A binder for this site on a flowering-plant alpha-galactosidase faces a chemical problem: it must cover greasy side chains while accommodating the charges and backbone groups scattered among them. The binder here is a nanobody. All structures and binding effects below, however plausible, are computed predictions rather than measurements.

The target: MTKETVEILTNKEVIAVNQDPLGVQAKKVRMEGDLEIWAGPLSGYRTAVVLLNRAKMGEPTTIIANWDDLAIPPNMLMEARDLWKHETLKEPIQDKLNVNVGPHSCRMFILTPILPVA

The starting nanobody: QVQLVESGGGVVQPGRSLRLSCAASGSISGILEMGWYRQAPGKQRELVASIMIFLSSTNYADSVKGRFTISRDNSKNTMYLQMNSLKPEDTAVYYCYALSLSPGDPDGFSLDDYWGQGTQVTVSS

Co-folded model of the target and the binder:
């Protein structure tokens, strides 16, 4: 058992998504060859996104999840939390989530709406 | 580091039902997806049904839709395949499958495949 395997087993943010009380009906929102986007609602109007590259070898591939695919209203400003890095992207994102995903790998994000300033 | 053990296979008459079980053990907190594949003699292994556990979503092959149901018991880390209205064409070795998160490079999760040893399902008169 590697140290990195222990880190996966203790990733509290991934565990929290799996245990979210909303009881989510997630969908495979798009598939192109070995590339898949999965998304579903979480409590608090958040959206969980899994970007999956099933290819066994090759170069990292850009996967783009646009708001329409994710059932997020157009022009909605979102905070993006990377569940592997335990980091929030520095800038809010709008219209799309655009990431590179290596072969036989996935990236996971939680998107949280940023409310308009009153 | 994930172990998968299937059970529930057997010989049944056409039109009857079987329920397959797959118990997962080991480093199971990282399992992203589980499912069932089958392989008949001389055929390629084919997907039967799967669950994306992270998002609780299921997929089915067209040939089994409406007859087979995949489910899981979170408390026992066990996945099931309920197979109703079995036909001779369903005769195959059924394999449990898991796709697990593993340590990746700095940018994301890597994935590892795990397979069970298989359980025989035979549908004949």

Numbering runs sequentially along each chain, not by an antibody scheme. Substitutions are always in the binder, and each design is built on and compared with the incumbent, the best so far.

Could you say whether L55R with D107W is favourable for predicted binding?

Prediction: No, unfavourable. In CDR2, L55 lies against the target's A26, W38, A39 and V50, whereas arginine only grazes Q25 and A26, probably because a charge suits that greasy patch poorly. In CDR3, W107 trades a salt bridge with the target's K85 for contact with P60 and G102. The pose shifts, and the starting design remains the incumbent.

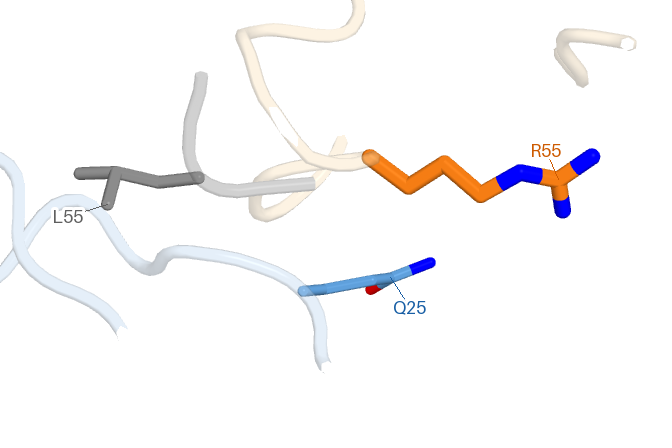
L55R near the target's Q25, with the old binder laid onto the new pose, the old side chain gray, the new one orange and target residues blue. Each close-up shows one of several predicted models, with close polar atoms joined by dashes; the text goes by what most predictions agree on, which may be fewer bonds.

What does L32F with D105Y do to the modelled interaction?

Prediction: Nothing notable; the interaction holds. In CDR1, F32 rests on the target's V50, L52, C106 and M108, a surface leucine hardly reaches. Y105 loses the backbone hydrogen bond to the target's W84. Gain and loss may cancel, and neither substitution is kept.

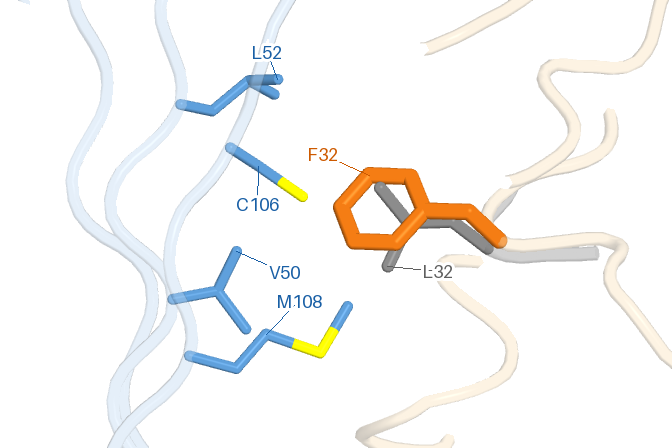
L32F beside the target's V50, L52, C106 and M108.

Is E33K with L55I bad news for predicted binding?

Prediction: No, it's neutral news. Reversing the charge at CDR1 position 33 swaps salt-bridge partners, from the target's R54 to its E36. The lysine also lies against W38 but sits near R54's like charge. I55 keeps the target's W38 and A39 while losing A26 and V50. The incumbent stays.

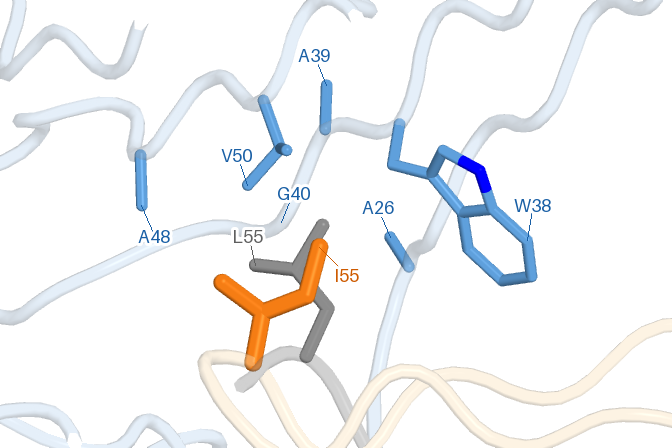
L55I with the target's A26, W38, A39 and V50.

Do I53F, P103H and D105E strengthen predicted binding?

Prediction: No, it stays about the same. Binder residue 53 only brushes the target's N18 either way, and E105 preserves the backbone hydrogen bond to W84. H103 gives up most of proline's contact with the target's E4, T5 and I8, which suggests that this contact matters little. None is kept.

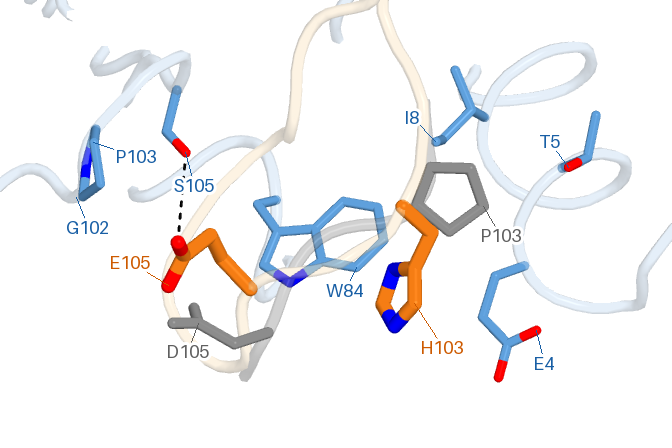
P103H and D105E near the target's E4, T5, I8 and W84.

Is the S29P, L101F, L111A variant likely to gain or lose affinity?

Prediction: Likely to lose a great deal. No reliable pose emerges, so only the old contacts offer clues. The binder's L111 covers the target's H104 and S105, its L101 meets M108, and its S29 skims L9. Alanine may leave a gap, phenylalanine may crowd and proline may distort CDR1, but these effects cannot be separated. The incumbent stands.

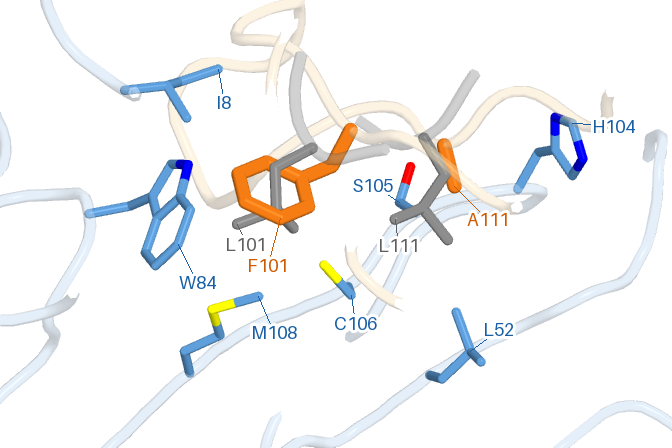
L111A and L101F with the target's H104, S105 and M108.

If I introduce M52V, F54W and F109V, what happens to predicted binding?

Prediction: It decreases, so the incumbent remains. In CDR2, V52 still meets the target's W38, while W54 keeps phenylalanine's hydrophobic partners and adds L83 and a hydrogen bond to V14's backbone. In CDR3, F109 spans the target's I8, V14, L83, W84, C106 and M108, but valine retains only W84 and the backbone pairing with C106. Underfilling that pocket is a plausible cost.

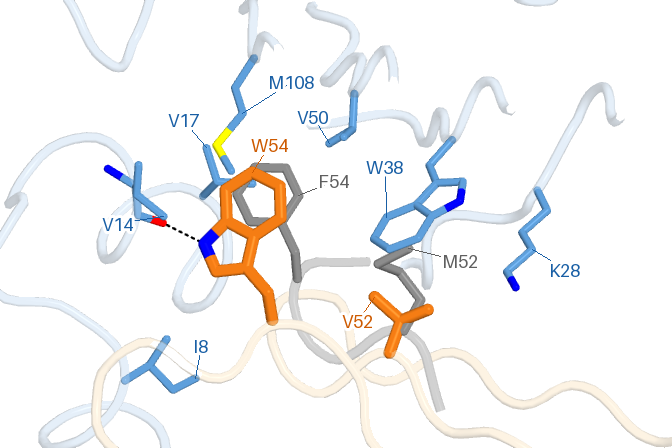
F54W and M52V among the target's V14, V17, W38, V50 and M108.

Would L55I with S56N be a favourable change for predicted binding?

Prediction: Neutral, neither favourable nor harmful. I55 loses the target's V50 but stays on W38 and A39 and pairs with A26's backbone. N56 gains a backbone hydrogen bond to the target's Q25, where serine has no lasting contact. Such bonds may earn little because they replace bonds to water. The incumbent is unchanged.

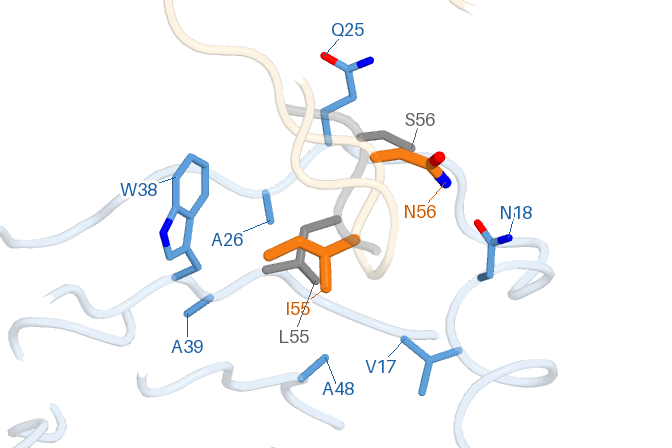
L55I and S56N beside the target's Q25, A26, W38 and A39.

What do L32V, F54L and L111Y do to the modelled interaction?

Prediction: They loosen it. V32 loses leucine's faint contacts, and L54 keeps the target's V50 and M108 but no longer reaches V14 or V17. Y111 retains its bonds to the target's H104 and adds L52 and a hydrogen bond to N53's backbone. The binder's L101 and F109 both slip off M108, so thinner hydrophobic cover may outweigh tyrosine's gains. None carries forward.

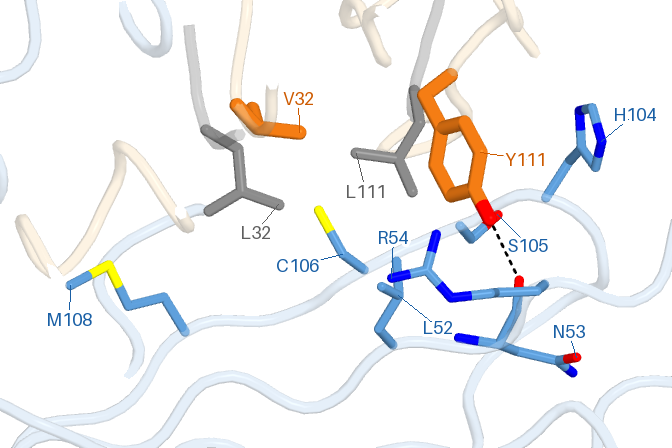
L111Y and L32V with the target's L52, N53, H104 and M108.

Are I28G, L32N and S57F bad news for predicted binding?

Prediction: Yes, binding suffers. In CDR2, F57 exchanges serine's hydrogen bond to the target's A26 for broader contact that takes in K27 and K28. G28 and N32 only graze the target's L9 and M108, respectively. The contacts do not clearly explain the loss, though removing hydrophobic side chains could unsettle CDR1. The incumbent holds.

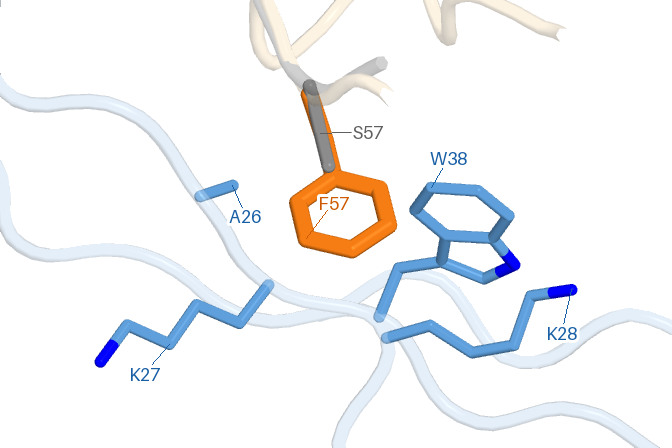
S57F against the target's A26, K27, K28 and W38.

Do P103Y, G108V and F109V strengthen predicted binding?

Prediction: No, it gets weaker. Y103 moves to the target's M1, T5 and L9, while V108, like glycine, makes little contact. V109 keeps its backbone pairing with the target's C106 but abandons I8, V14, L83 and M108, and the binder's D105 and D107 lose their polar links. Valine again looks too small at 109, although it is not tested alone. The incumbent stays.

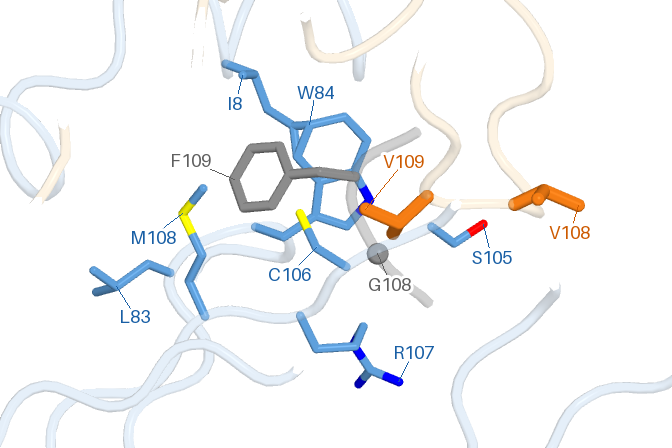
F109V and G108V among the target's I8, L83, W84, C106 and M108.

Is the S57A, P106Y, D107Y variant likely to gain or lose affinity?

Prediction: Likely to gain. A57 stays on the target's A26 and W38 without serine's hydrogen bond, and Y106 leans on K85, which proline scarcely reaches. Y107 gives up the salt bridge to K85, settles on the target's P60 and N100, and pairs with G102's backbone. That salt bridge thus seems dispensable, and the new packing and pairing may more than replace it. This design becomes the incumbent.

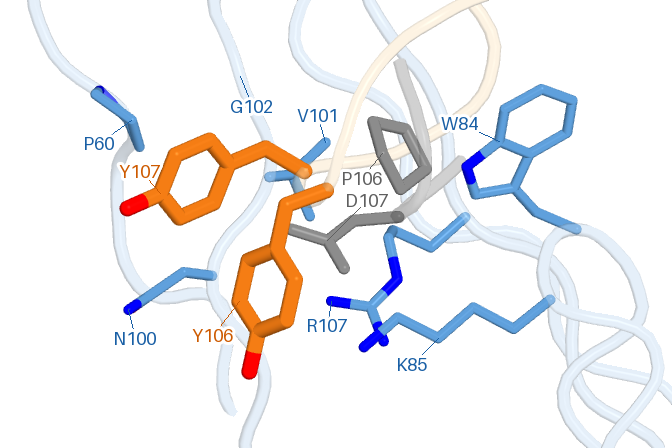
D107Y and P106Y with the target's P60, K85, N100 and G102.

If I now introduce E33K, L55I and L101I, what happens to predicted binding?

Prediction: It increases, and all three carry forward. K33 again switches from the target's R54 to E36 and lies on W38. I55 sits on the target's W38 and A39 with a backbone hydrogen bond to K27, while I101 meets M108 as leucine does. The first two substitutions are neutral together in the starting design, so the gain could come from L101I or the changed background; the contacts do not settle which.

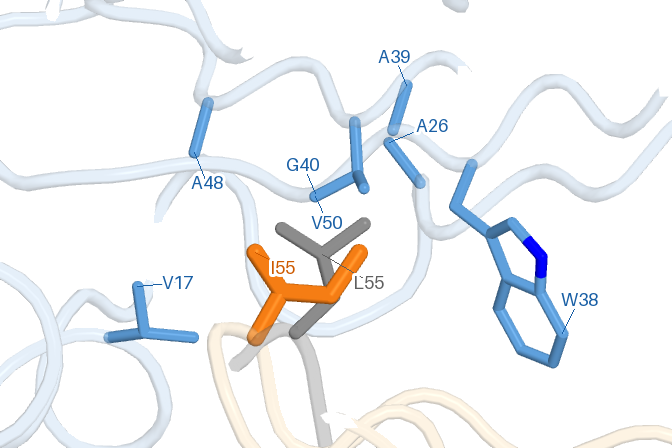
L55I beside the target's A26, W38, A39 and V50.

Could you say whether M52V with G104V is favourable for predicted binding?

Prediction: No, strongly unfavourable, with no dependable pose. In the incumbent, which stays, M52 reaches the target's W38 and V50, and G104 just brushes W84. Valine may be too short at 52, or may forbid a CDR3 bend that glycine allows.

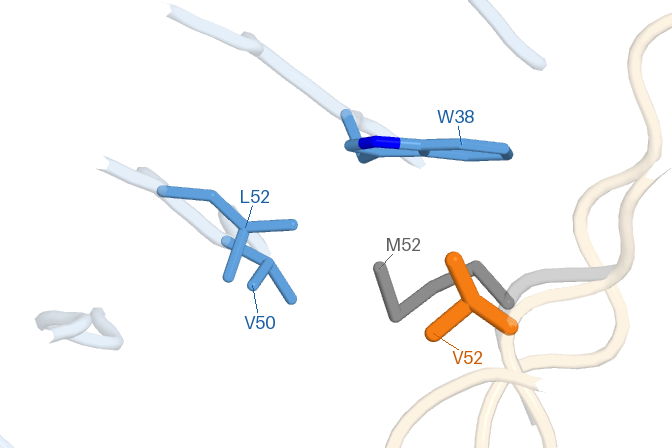
M52V near the target's W38, V50 and L52, with the variant laid onto the earlier design's pose.

What do I101Y, D105E and L111R do to the modelled interaction?

Prediction: They loosen it severely, and no pose can be trusted. The binder's L111 nestles against the target's L52, H104, S105 and C106, where arginine would bring a positive charge toward R54. Tyrosine might crowd the target's M108, which I101 touches. D105E, tolerated earlier, is a less likely cause. The incumbent remains.

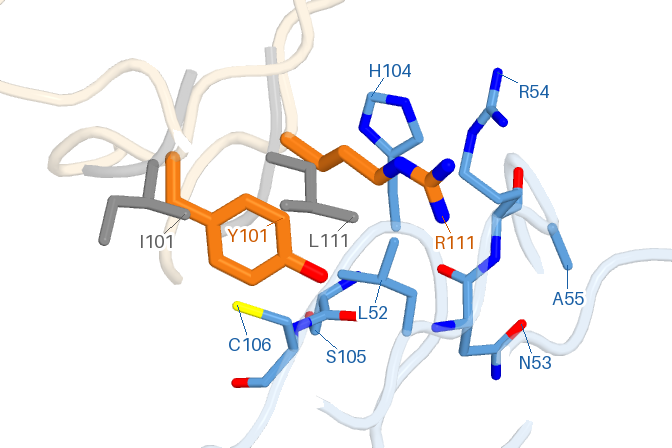
L111R and I101Y near the target's L52, R54, H104 and C106, with the variant laid onto the earlier design's pose.

Is Y107I with S110A bad news for predicted binding?

Prediction: No, good news: binding rises. I107 keeps the target's P60 and N100 and the backbone pairing with G102, and adds W84 and V101, suggesting that a compact, branched side chain fits well. A110 only grazes the target's H104. The binder's Y106 now meets the target's P60 and P103, and its G108 takes over from D105 in hydrogen bonding to W84. Both substitutions are kept.

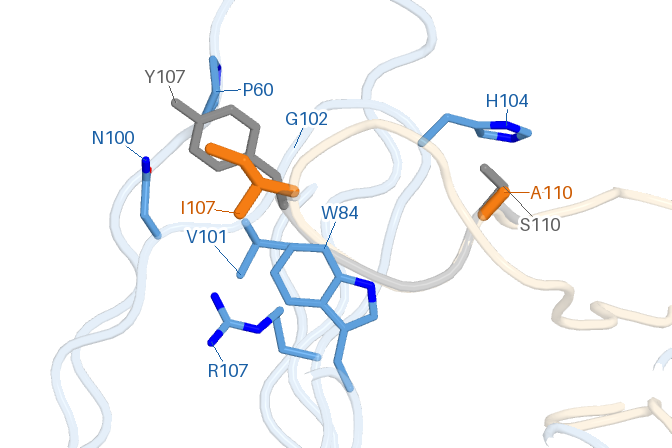
Y107I and S110A with the target's P60, W84, N100, V101, G102 and H104.

This last incumbent is the best design overall. It carries E33K, L55I, S57A, L101I, P106Y, Y107I after D107Y, and S110A, and it is predicted to bind far better than the start, with a confidently modelled interface.

The final nanobody: QVQLVESGGGVVQPGRSLRLSCAASGSISGILKMGWYRQAPGKQRELVASIMIFISATNYADSVKGRFTISRDNSKNTMYLQMNSLKPEDTAVYYCYALSISPGDYIGFALDDYWGQGTQVTVSS

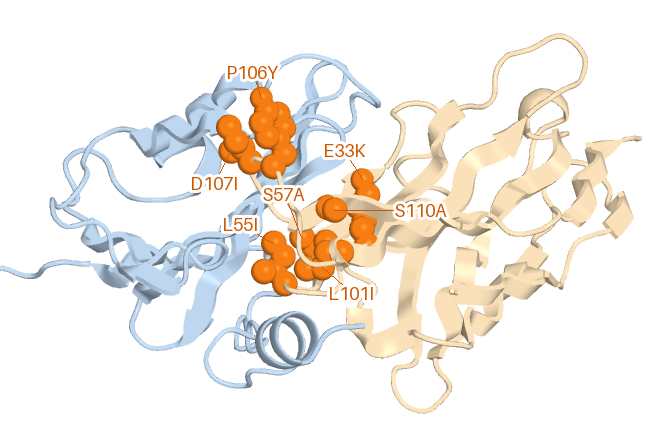
The whole final complex, with the target pale blue, the binder pale orange and side chains that differ from the start as orange spheres.

What does this target want from a binder? The predictions favor a CDR3 that presents hydrophobic side chains while its backbone pairs with the target's G102, H104 and C106. That means isoleucine at binder position 107, phenylalanine at 109 and leucine at 111, supported by tyrosine at 106 and an aliphatic residue at 101. In CDR2 they favor M52, F54 and an aliphatic residue at 55, covering the target's V14, W38, A39 and V50, with a small residue at 57. Binder position 33 can find a salt-bridge partner with either charge.

The predictions disfavor designs with arginine at binder position 55 or 111, a smaller side chain at 54, 109 or 111, an aromatic ring at 101, or valine at 52 or 104. Each of these appears only alongside other substitutions, so they are cautions rather than isolated effects.